Changing a nanobody's interface with a RelE/ParE family toxin

The starting design was a 118-residue nanobody modelled against a type II toxin-antitoxin system RelE/ParE family toxin from Prolixibacteraceae. It sat over a short helical stretch of the toxin, using all three binding loops (CDR1, CDR2 and CDR3) and part of its framework.

Target sequence: MKVSYSKQFIKDIKKYPQFKNKMKEIIADFQNAESLLNISHIKKLQSTTDNDYRLRVGNFRIGFSKNENTIFFKRFLHRKDIYKYFP

Starting design: QVQLQESGGGLVQPGGSLRLSCIASGRTDGVFYVGWFRQVPGKERTFVSGIRLSTGRTYYVNSVKGRFTISRDRAKNTVYLQMNSLKPEDTAVYYCAAESSYPPTIYWGQGTQVTVSS

The predicted pose of the binder on its target:
Amino acid sequence: MKVSYSKQFIKDIKKYPQFKNKMKEIIADFQNAESLLNISHIKKLQSTTDNDYRLRVGNFRIGFSKNENTIFFKRFLHRKDIYKYFP
Amino acid sequence: QVQLQESGGGLVQPGGSLRLSCIASGRTDGVFYVGWFRQVPGKERTFVSGIRLSTGRTYYVNSVKGRFTISRDRAKNTVYLQMNSLKPEDTAVYYCAAESSYPPTIYWGQGTQVTVSS
């Protein structure tokens, strides 16, 4: 699948350099996947506007959307914060 | 909307076999990938096997390669998981899941219990 990033996602990730290697691994998994079903720990959100998902990374969450074959990483936040700011 | 119904779970001795079935109903024309997942209590669901419906290309987690075979019958809207040489470590609830491109979403079945015990 194709992967792209929001400006806010880039800012979010820069706050947590300890996740740099893990994030590279996650991005590669999405690029190589045939389906979201090839990715563990994903939850579909019941948004009526966008096709939004969360991916669990320890105590953090990645918020992303999928449109056709493209993944848009939008947020990287602690689980306590993700519900307030994503979608 | 797609509904998925699993069947074929049960109790089996180590070394035994089971065949799971996943029957899809409703608007299935957008479904492009079907997978099997399993879940042990207290842990998250993990990928077991999947099939790309257009090509028939199959995928397996390493721990089941050579023992499990995923297949489909397009005419019956059914995906099968043939599980051979079962081990106690294969004990779990098995879920069928489908990704659709229209509407773009993931559907889940309700699960079928597989227990491998002496």

Numbering runs sequentially along each chain and follows no antibody scheme. The target's helical Leu37 lay among the binder's Tyr33, Phe37, Ala97, Glu99 and Ile106. Around this center, binder Arg52 and Tyr59 met target Glu34, binder Phe32 rested against target Ser35, and binder Glu44 reached target His41 and Arg56. All structures and binding outcomes described here were computed, and none was measured. Each round was compared with the best design so far, called the reference.

In round 1, predicted affinity for the Tyr33→Met variant fell sharply. In CDR1, the tyrosine had lain against target Glu34, Ser35, Leu37 and Asn38 and hydrogen-bonded to Asn38. With methionine, which has neither ring nor hydroxyl, the binder could not be placed reliably.

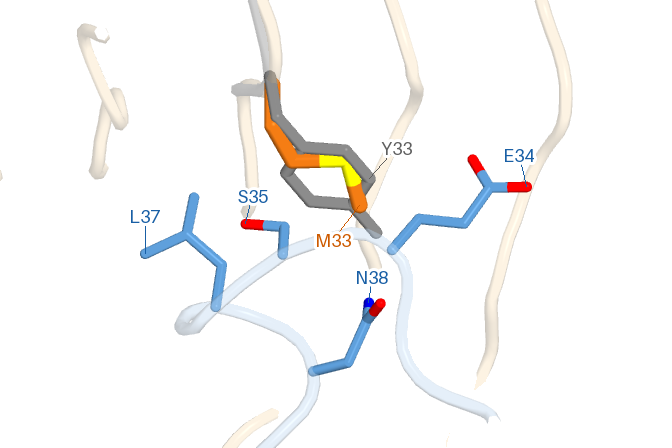
Tyr33→Met, with the old side chain in gray, the new one in orange, and target Glu34, Ser35, Leu37 and Asn38 in blue. In every panel, a dashed line is a polar contact in that particular model; a bond that most other predictions lack is treated as absent in the text.

Tyr33→Thr, applied in round 2, yielded a far looser predicted binder, again without a dependable pose. Threonine keeps a hydroxyl but holds it close to the backbone, so it probably could not span the surface that tyrosine had covered.

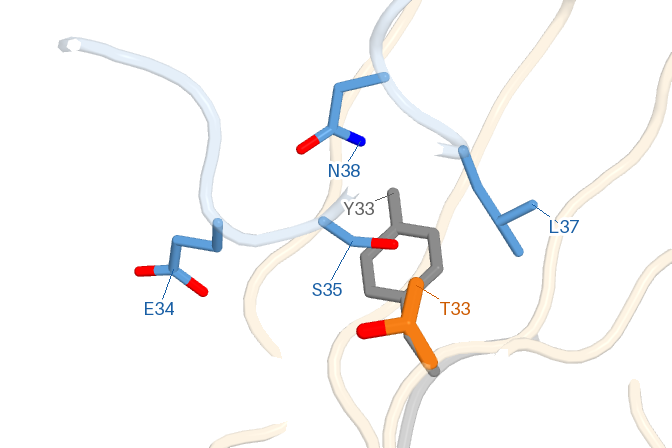
Tyr33→Thr beside target Glu34, Ser35, Leu37 and Asn38.

Round 3 examined Glu99→Gln, and modelled binding was greatly diminished. This CDR3 glutamate had hydrogen-bonded to target Ser35 and the Leu36 backbone, touched Leu36 and Leu37, and formed a salt bridge with Lys66. The variant had no trustworthy placement. Glutamine is nearly the same size but neutral, with a donor in place of one acceptor oxygen, which suggests that the carboxylate itself mattered.

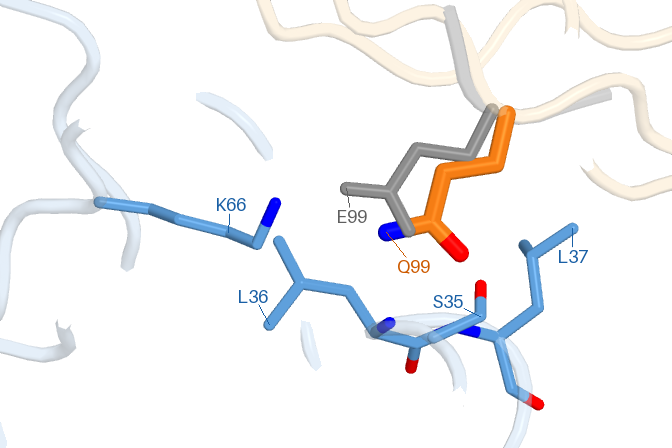
Glu99→Gln laid onto the earlier design's pose, with target Ser35, Leu36, Leu37 and Lys66.

In round 4, predicted affinity for the Tyr33→Trp/Arg57→His variant dropped steeply. Tryptophan is aromatic but bulkier than tyrosine and lacks its hydroxyl, while Arg57 in CDR2 had only grazed target Glu34. Position 33 was the likelier cause, but with paired changes and an uncertain pose, that remained an inference.

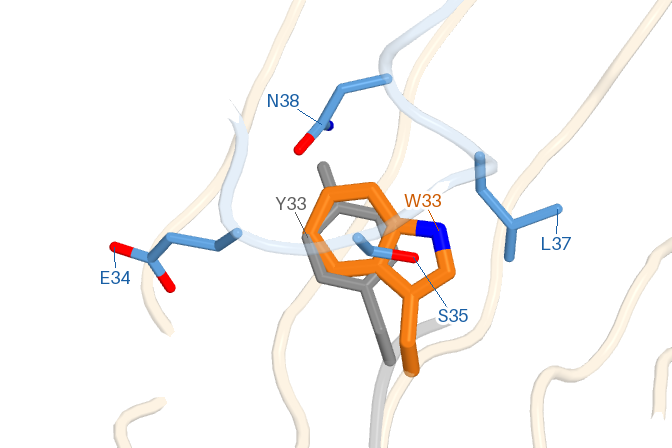
Tyr33→Trp near target Glu34, Ser35, Leu37 and Asn38.

Arg52→Pro/Glu99→Lys, in round 5, gave a much looser computed binder with no settled position. Both old residues had formed salt bridges, Arg52 of CDR2 with target Glu34 and Glu99 with target Lys66. Lysine would bring like charges together, and proline could distort the backbone, so either may have contributed.

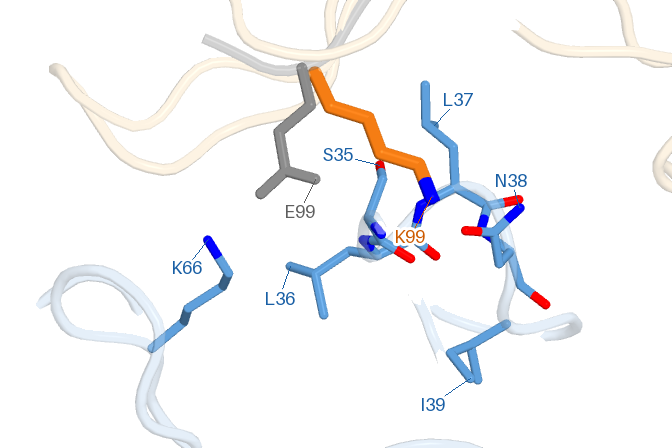
Glu99→Lys overlaid on the earlier pose, with target Ser35 through Ile39 and Lys66.

Round 6 tested Tyr33→Arg, which greatly weakened predicted binding. No convincing complex emerged. Arginine has ample reach, but its flexible, charged side chain was presumably a poor substitute for a ring lying against target Leu37.

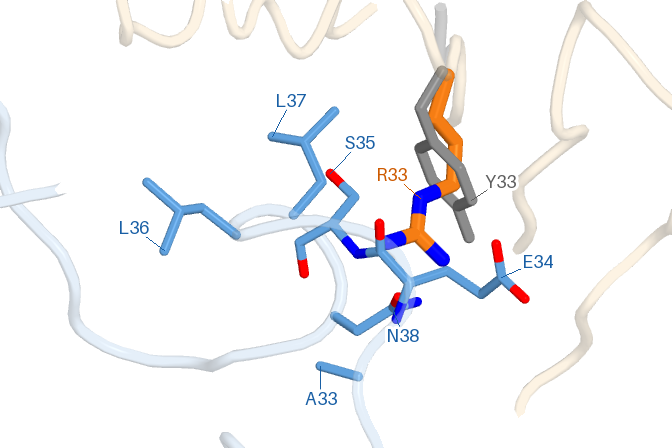
Tyr33→Arg laid onto the earlier pose, beside target Ala33 through Asn38.

Expected affinity for the Glu99→Val variant of round 7 went far down, and its placement was unreliable. Although the glutamate had touched the target's leucines, a small hydrophobic residue did not replace it, probably because valine offers neither side-chain hydrogen bonds nor charge.

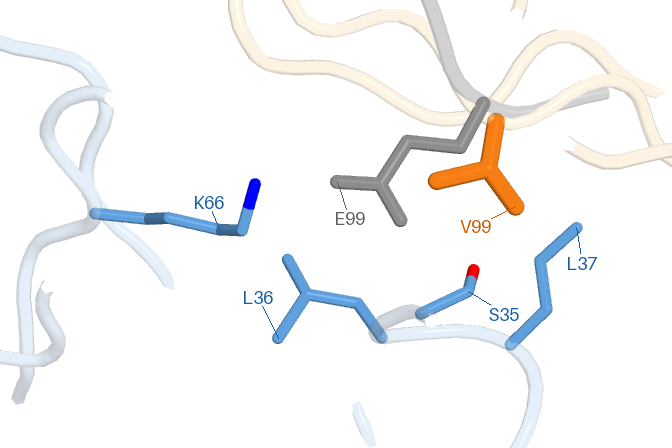
Glu99→Val superimposed on the earlier pose, with target Ser35, Leu36, Leu37 and Lys66.

Tyr59→Phe, in round 8, yielded a binder predicted to be about equivalent to the reference. This CDR2 position lost its hydrogen bond to target Glu34 but kept its ring against that residue, so the hydroxyl appeared dispensable. The starting design remained the reference.

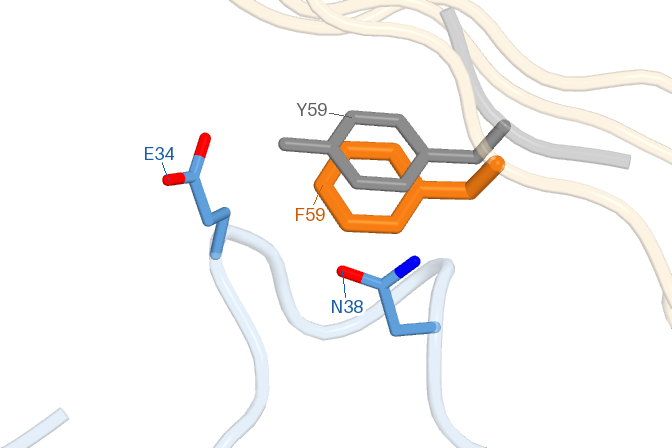
Tyr59→Phe with target Glu34 and Asn38.

Round 9 examined Thr105→Asn, and modelled binding was enhanced. Old and new residues alike made only glancing contact from CDR3 with Lys44 and Tyr53 on the target's strands. Elsewhere, binder Glu44 stopped nestling against target Arg56, and binder Glu99 against target Leu37. These contacts did not explain the gain. The variant became the reference.

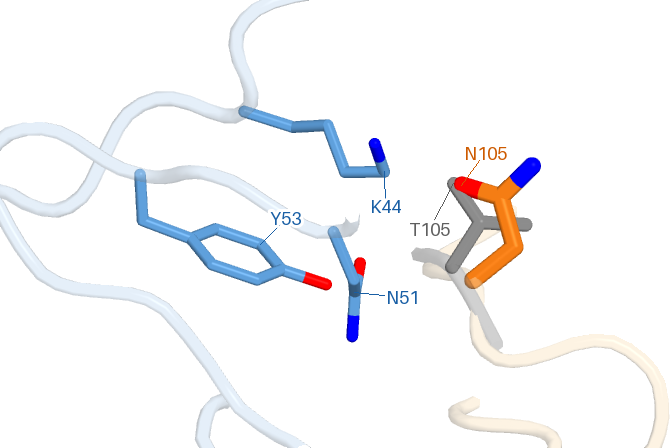
Thr105→Asn near target Lys44, Asn51 and Tyr53.

In round 10, predicted affinity for Tyr33→Met, now alongside Asn105, went down sharply. Methionine still touched target Ser35 and Leu37 but lost the tyrosine's contact with Glu34 and its hydrogen bond to Asn38. Binder Glu99 regained contact with target Leu37, which evidently did not compensate. Covering only part of the tyrosine's patch seemed insufficient.

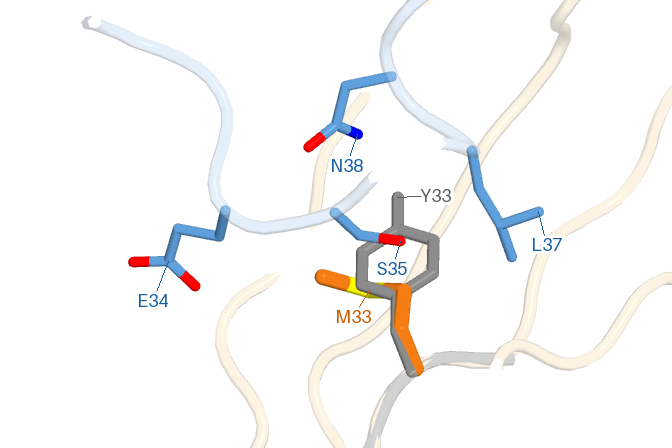
Tyr33→Met against target Glu34, Ser35, Leu37 and Asn38.

Tyr33→Lys/Ile106→Tyr, applied in round 11, produced a far looser predicted binder whose pose was uncertain. Ile106 in CDR3 had fitted against target Leu36, Leu37 and Tyr53. A larger ring might have crowded that hydrophobic patch, but losing Tyr33 could have accounted for the result alone.

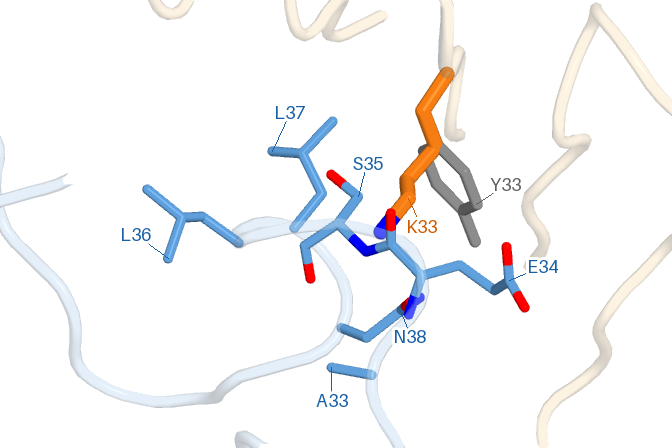
Tyr33→Lys overlaid on the earlier pose, with target Ala33 through Asn38.

Round 12 tested Val31→Thr/Thr55→Ser, and computed binding was essentially unaffected. Neither position, in CDR1 and CDR2 respectively, held a lasting contact with the target before or after, which fits the neutral result. The changes were not kept.

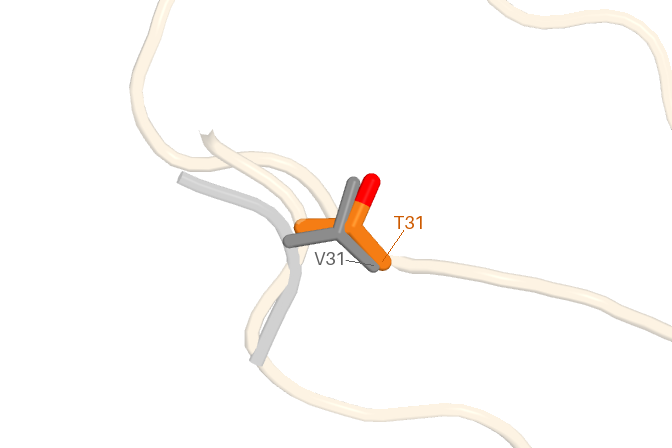
Val31→Thr, with no target residue close enough to be drawn.

In round 13, predicted affinity for the Tyr59→Trp/Pro104→Ser variant went up. Tryptophan stayed against target Glu34 without the old hydrogen bond. In CDR3, serine preserved proline's contact with target Asn51 and added both side-chain and backbone hydrogen bonds to target Tyr53, while binder Asn105 also gained a backbone hydrogen bond to Tyr53. Replacing proline relaxes the backbone and here supplied a hydroxyl, which may have let the loop settle against the strand. Neither change was tested alone, so neither could take the credit. Both joined Asn105 in the reference.

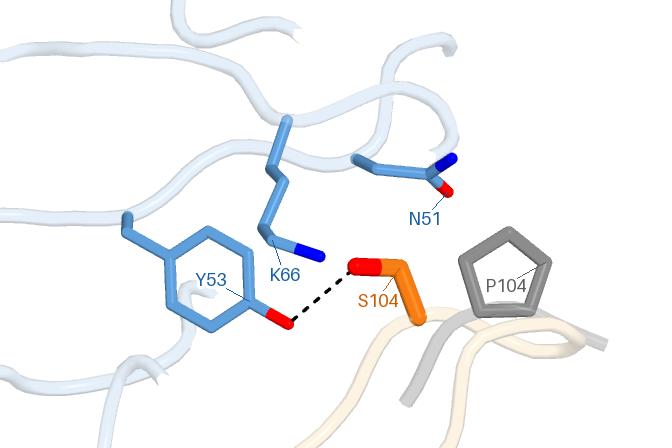
Pro104→Ser with target Asn51, Tyr53 and Lys66.

Arg52→Ala/Ala98→Lys, in round 14, yielded a looser modelled binder. Ala52 touched target Glu34 but could not form arginine's salt bridge, and position 98 in CDR3 only brushed target Leu37 before and after. Binder Phe32 gained contact with target Ser35. The lost charge pair is a plausible cause, though so is the difficulty of accommodating lysine in place of alanine.

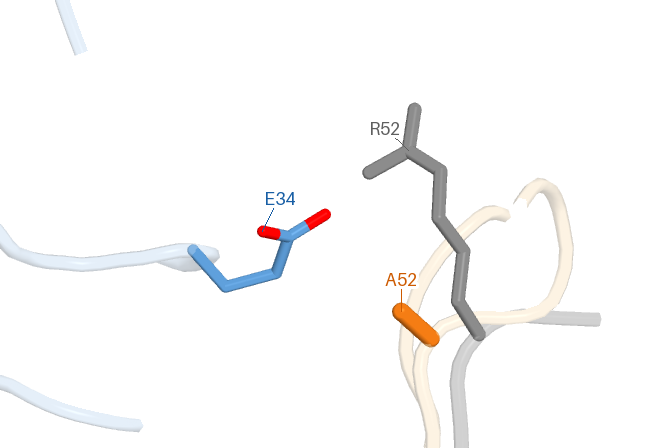
Arg52→Ala beside target Glu34.

Round 15 examined Tyr33→Ser/Arg52→Lys, and predicted binding was diminished. Serine hydrogen-bonded to target Ser35 but gave up the ring's contacts with Glu34, Ser35 and Leu37. Lys52 maintained the salt bridge to target Glu34, binder Arg57 added another, and binder Phe32 met target Ser35. Since charge pairing survived, the missing ring was the more likely problem.

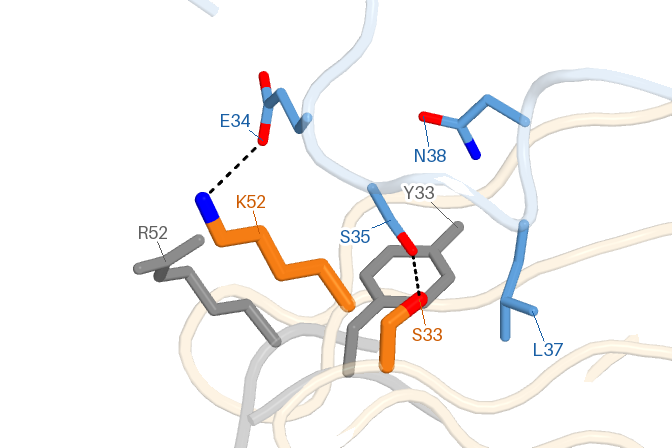
Tyr33→Ser/Arg52→Lys with target Glu34, Ser35, Leu37 and Asn38.

Computed affinity for the Ala97→Gly variant of round 16 rose. The alanine, at the base of CDR3, had pressed against target Leu37, whereas glycine scarcely reached it, and binder Tyr33 also lost contact with target Glu34. Those losses did not explain the improvement, although removing a methyl group may have given the leucine or the loop room to settle. Gly97 was carried into the reference.

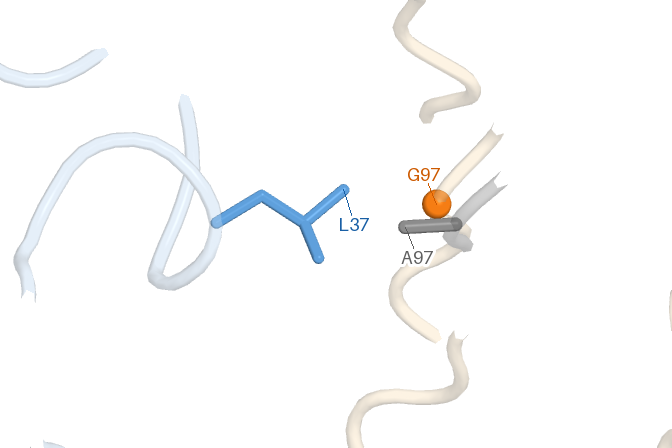
Ala97→Gly next to target Leu37.

Phe32→Lys/Tyr33→His, applied in round 17, gave a far looser predicted binder that could not be positioned with confidence. Phe32 in CDR1 had only skimmed target Glu34 and Lys66, while Tyr33 had lain on target Ser35 and Leu37. Histidine's smaller, more polar ring may have served poorly there, and the new lysine may have been repelled by Lys66.

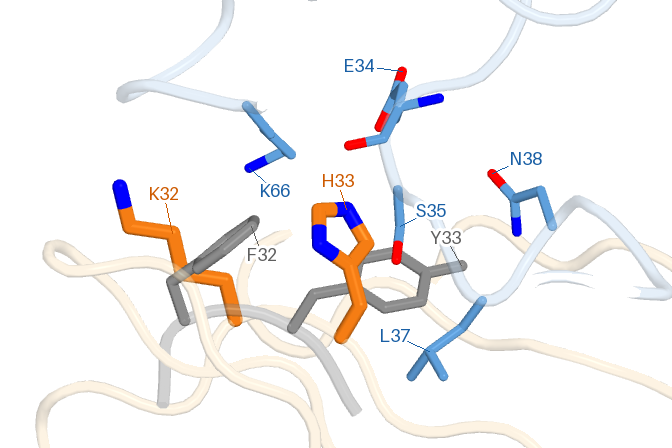
Phe32→Lys/Tyr33→His with target Glu34, Ser35, Leu37, Asn38 and Lys66.

Round 18 tested Tyr33→Leu, which reduced modelled binding. Leucine retained contact with target Ser35 but not Leu37, and a new salt bridge from binder Arg57 to target Glu34 did not make up the difference. As with methionine, hydrophobicity without tyrosine's shape and reach appeared inadequate.

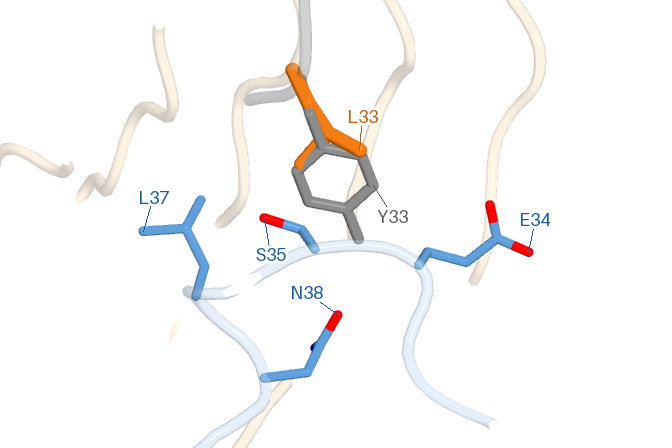
Tyr33→Leu near target Glu34, Ser35, Leu37 and Asn38.

In round 19, predicted affinity for the Glu99→Tyr variant fell steeply, and no reliable pose was found. The glutamate had still been bonded to target Ser35, the Leu36 backbone and Lys66. A bulky neutral ring probably could not reproduce that arrangement.

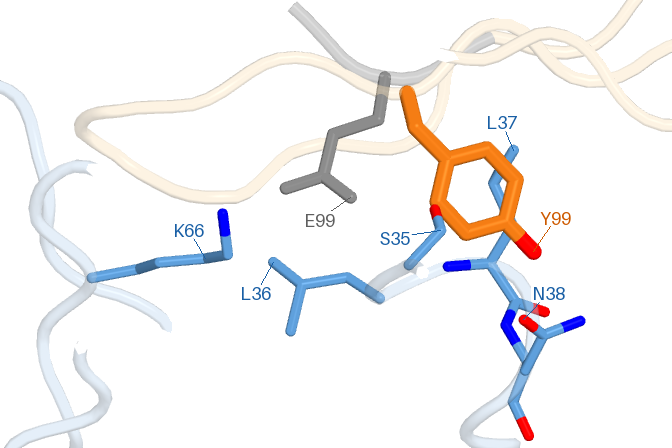
Glu99→Tyr laid onto the earlier pose, with target Ser35 through Asn38 and Lys66.

The best design overall was the one from round 16, carrying Tyr59→Trp/Ala97→Gly/Pro104→Ser/Thr105→Asn. It was predicted to bind far better than the starting design, and its interface was modelled with confidence.

Final design: QVQLQESGGGLVQPGGSLRLSCIASGRTDGVFYVGWFRQVPGKERTFVSGIRLSTGRTWYVNSVKGRFTISRDRAKNTVYLQMNSLKPEDTAVYYCGAESSYPSNIYWGQGTQVTVSS

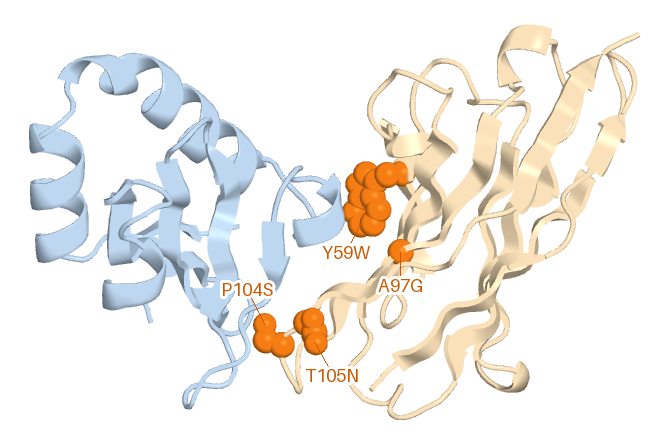
The whole final complex, with the target in pale blue, the binder in pale orange and the side chains that differ from the start as orange spheres.

For this target, the predictions favor a binder that surrounds Leu37 with aromatic and hydrophobic side chains, here Tyr33, Ile106 and the framework's Phe37 and Trp108, with Ile106 also covering target Leu36 and Ile42. Binder position 33 favors tyrosine, its ring lying across target Ser35 and Leu37. Position 99 favors glutamate, whose carboxylate can link target Ser35, the Leu36 backbone and Lys66.

Around that center, the predictions favor glycine at binder position 97, asparagine at 105 and an aromatic ring at 59 against target Glu34, with no need for a hydroxyl. Serine at 104, which hydrogen-bonded to target Lys44 and Tyr53 in the final model, was favored together with Trp59. A positive charge at 52 may help, but it was never tested alone, and its salt bridge was not among the final contacts. The changes to avoid are replacements of Tyr33 or Glu99, even one as mild as glutamine for glutamate: every variant that altered either was predicted to bind more weakly, including those that gained contacts elsewhere.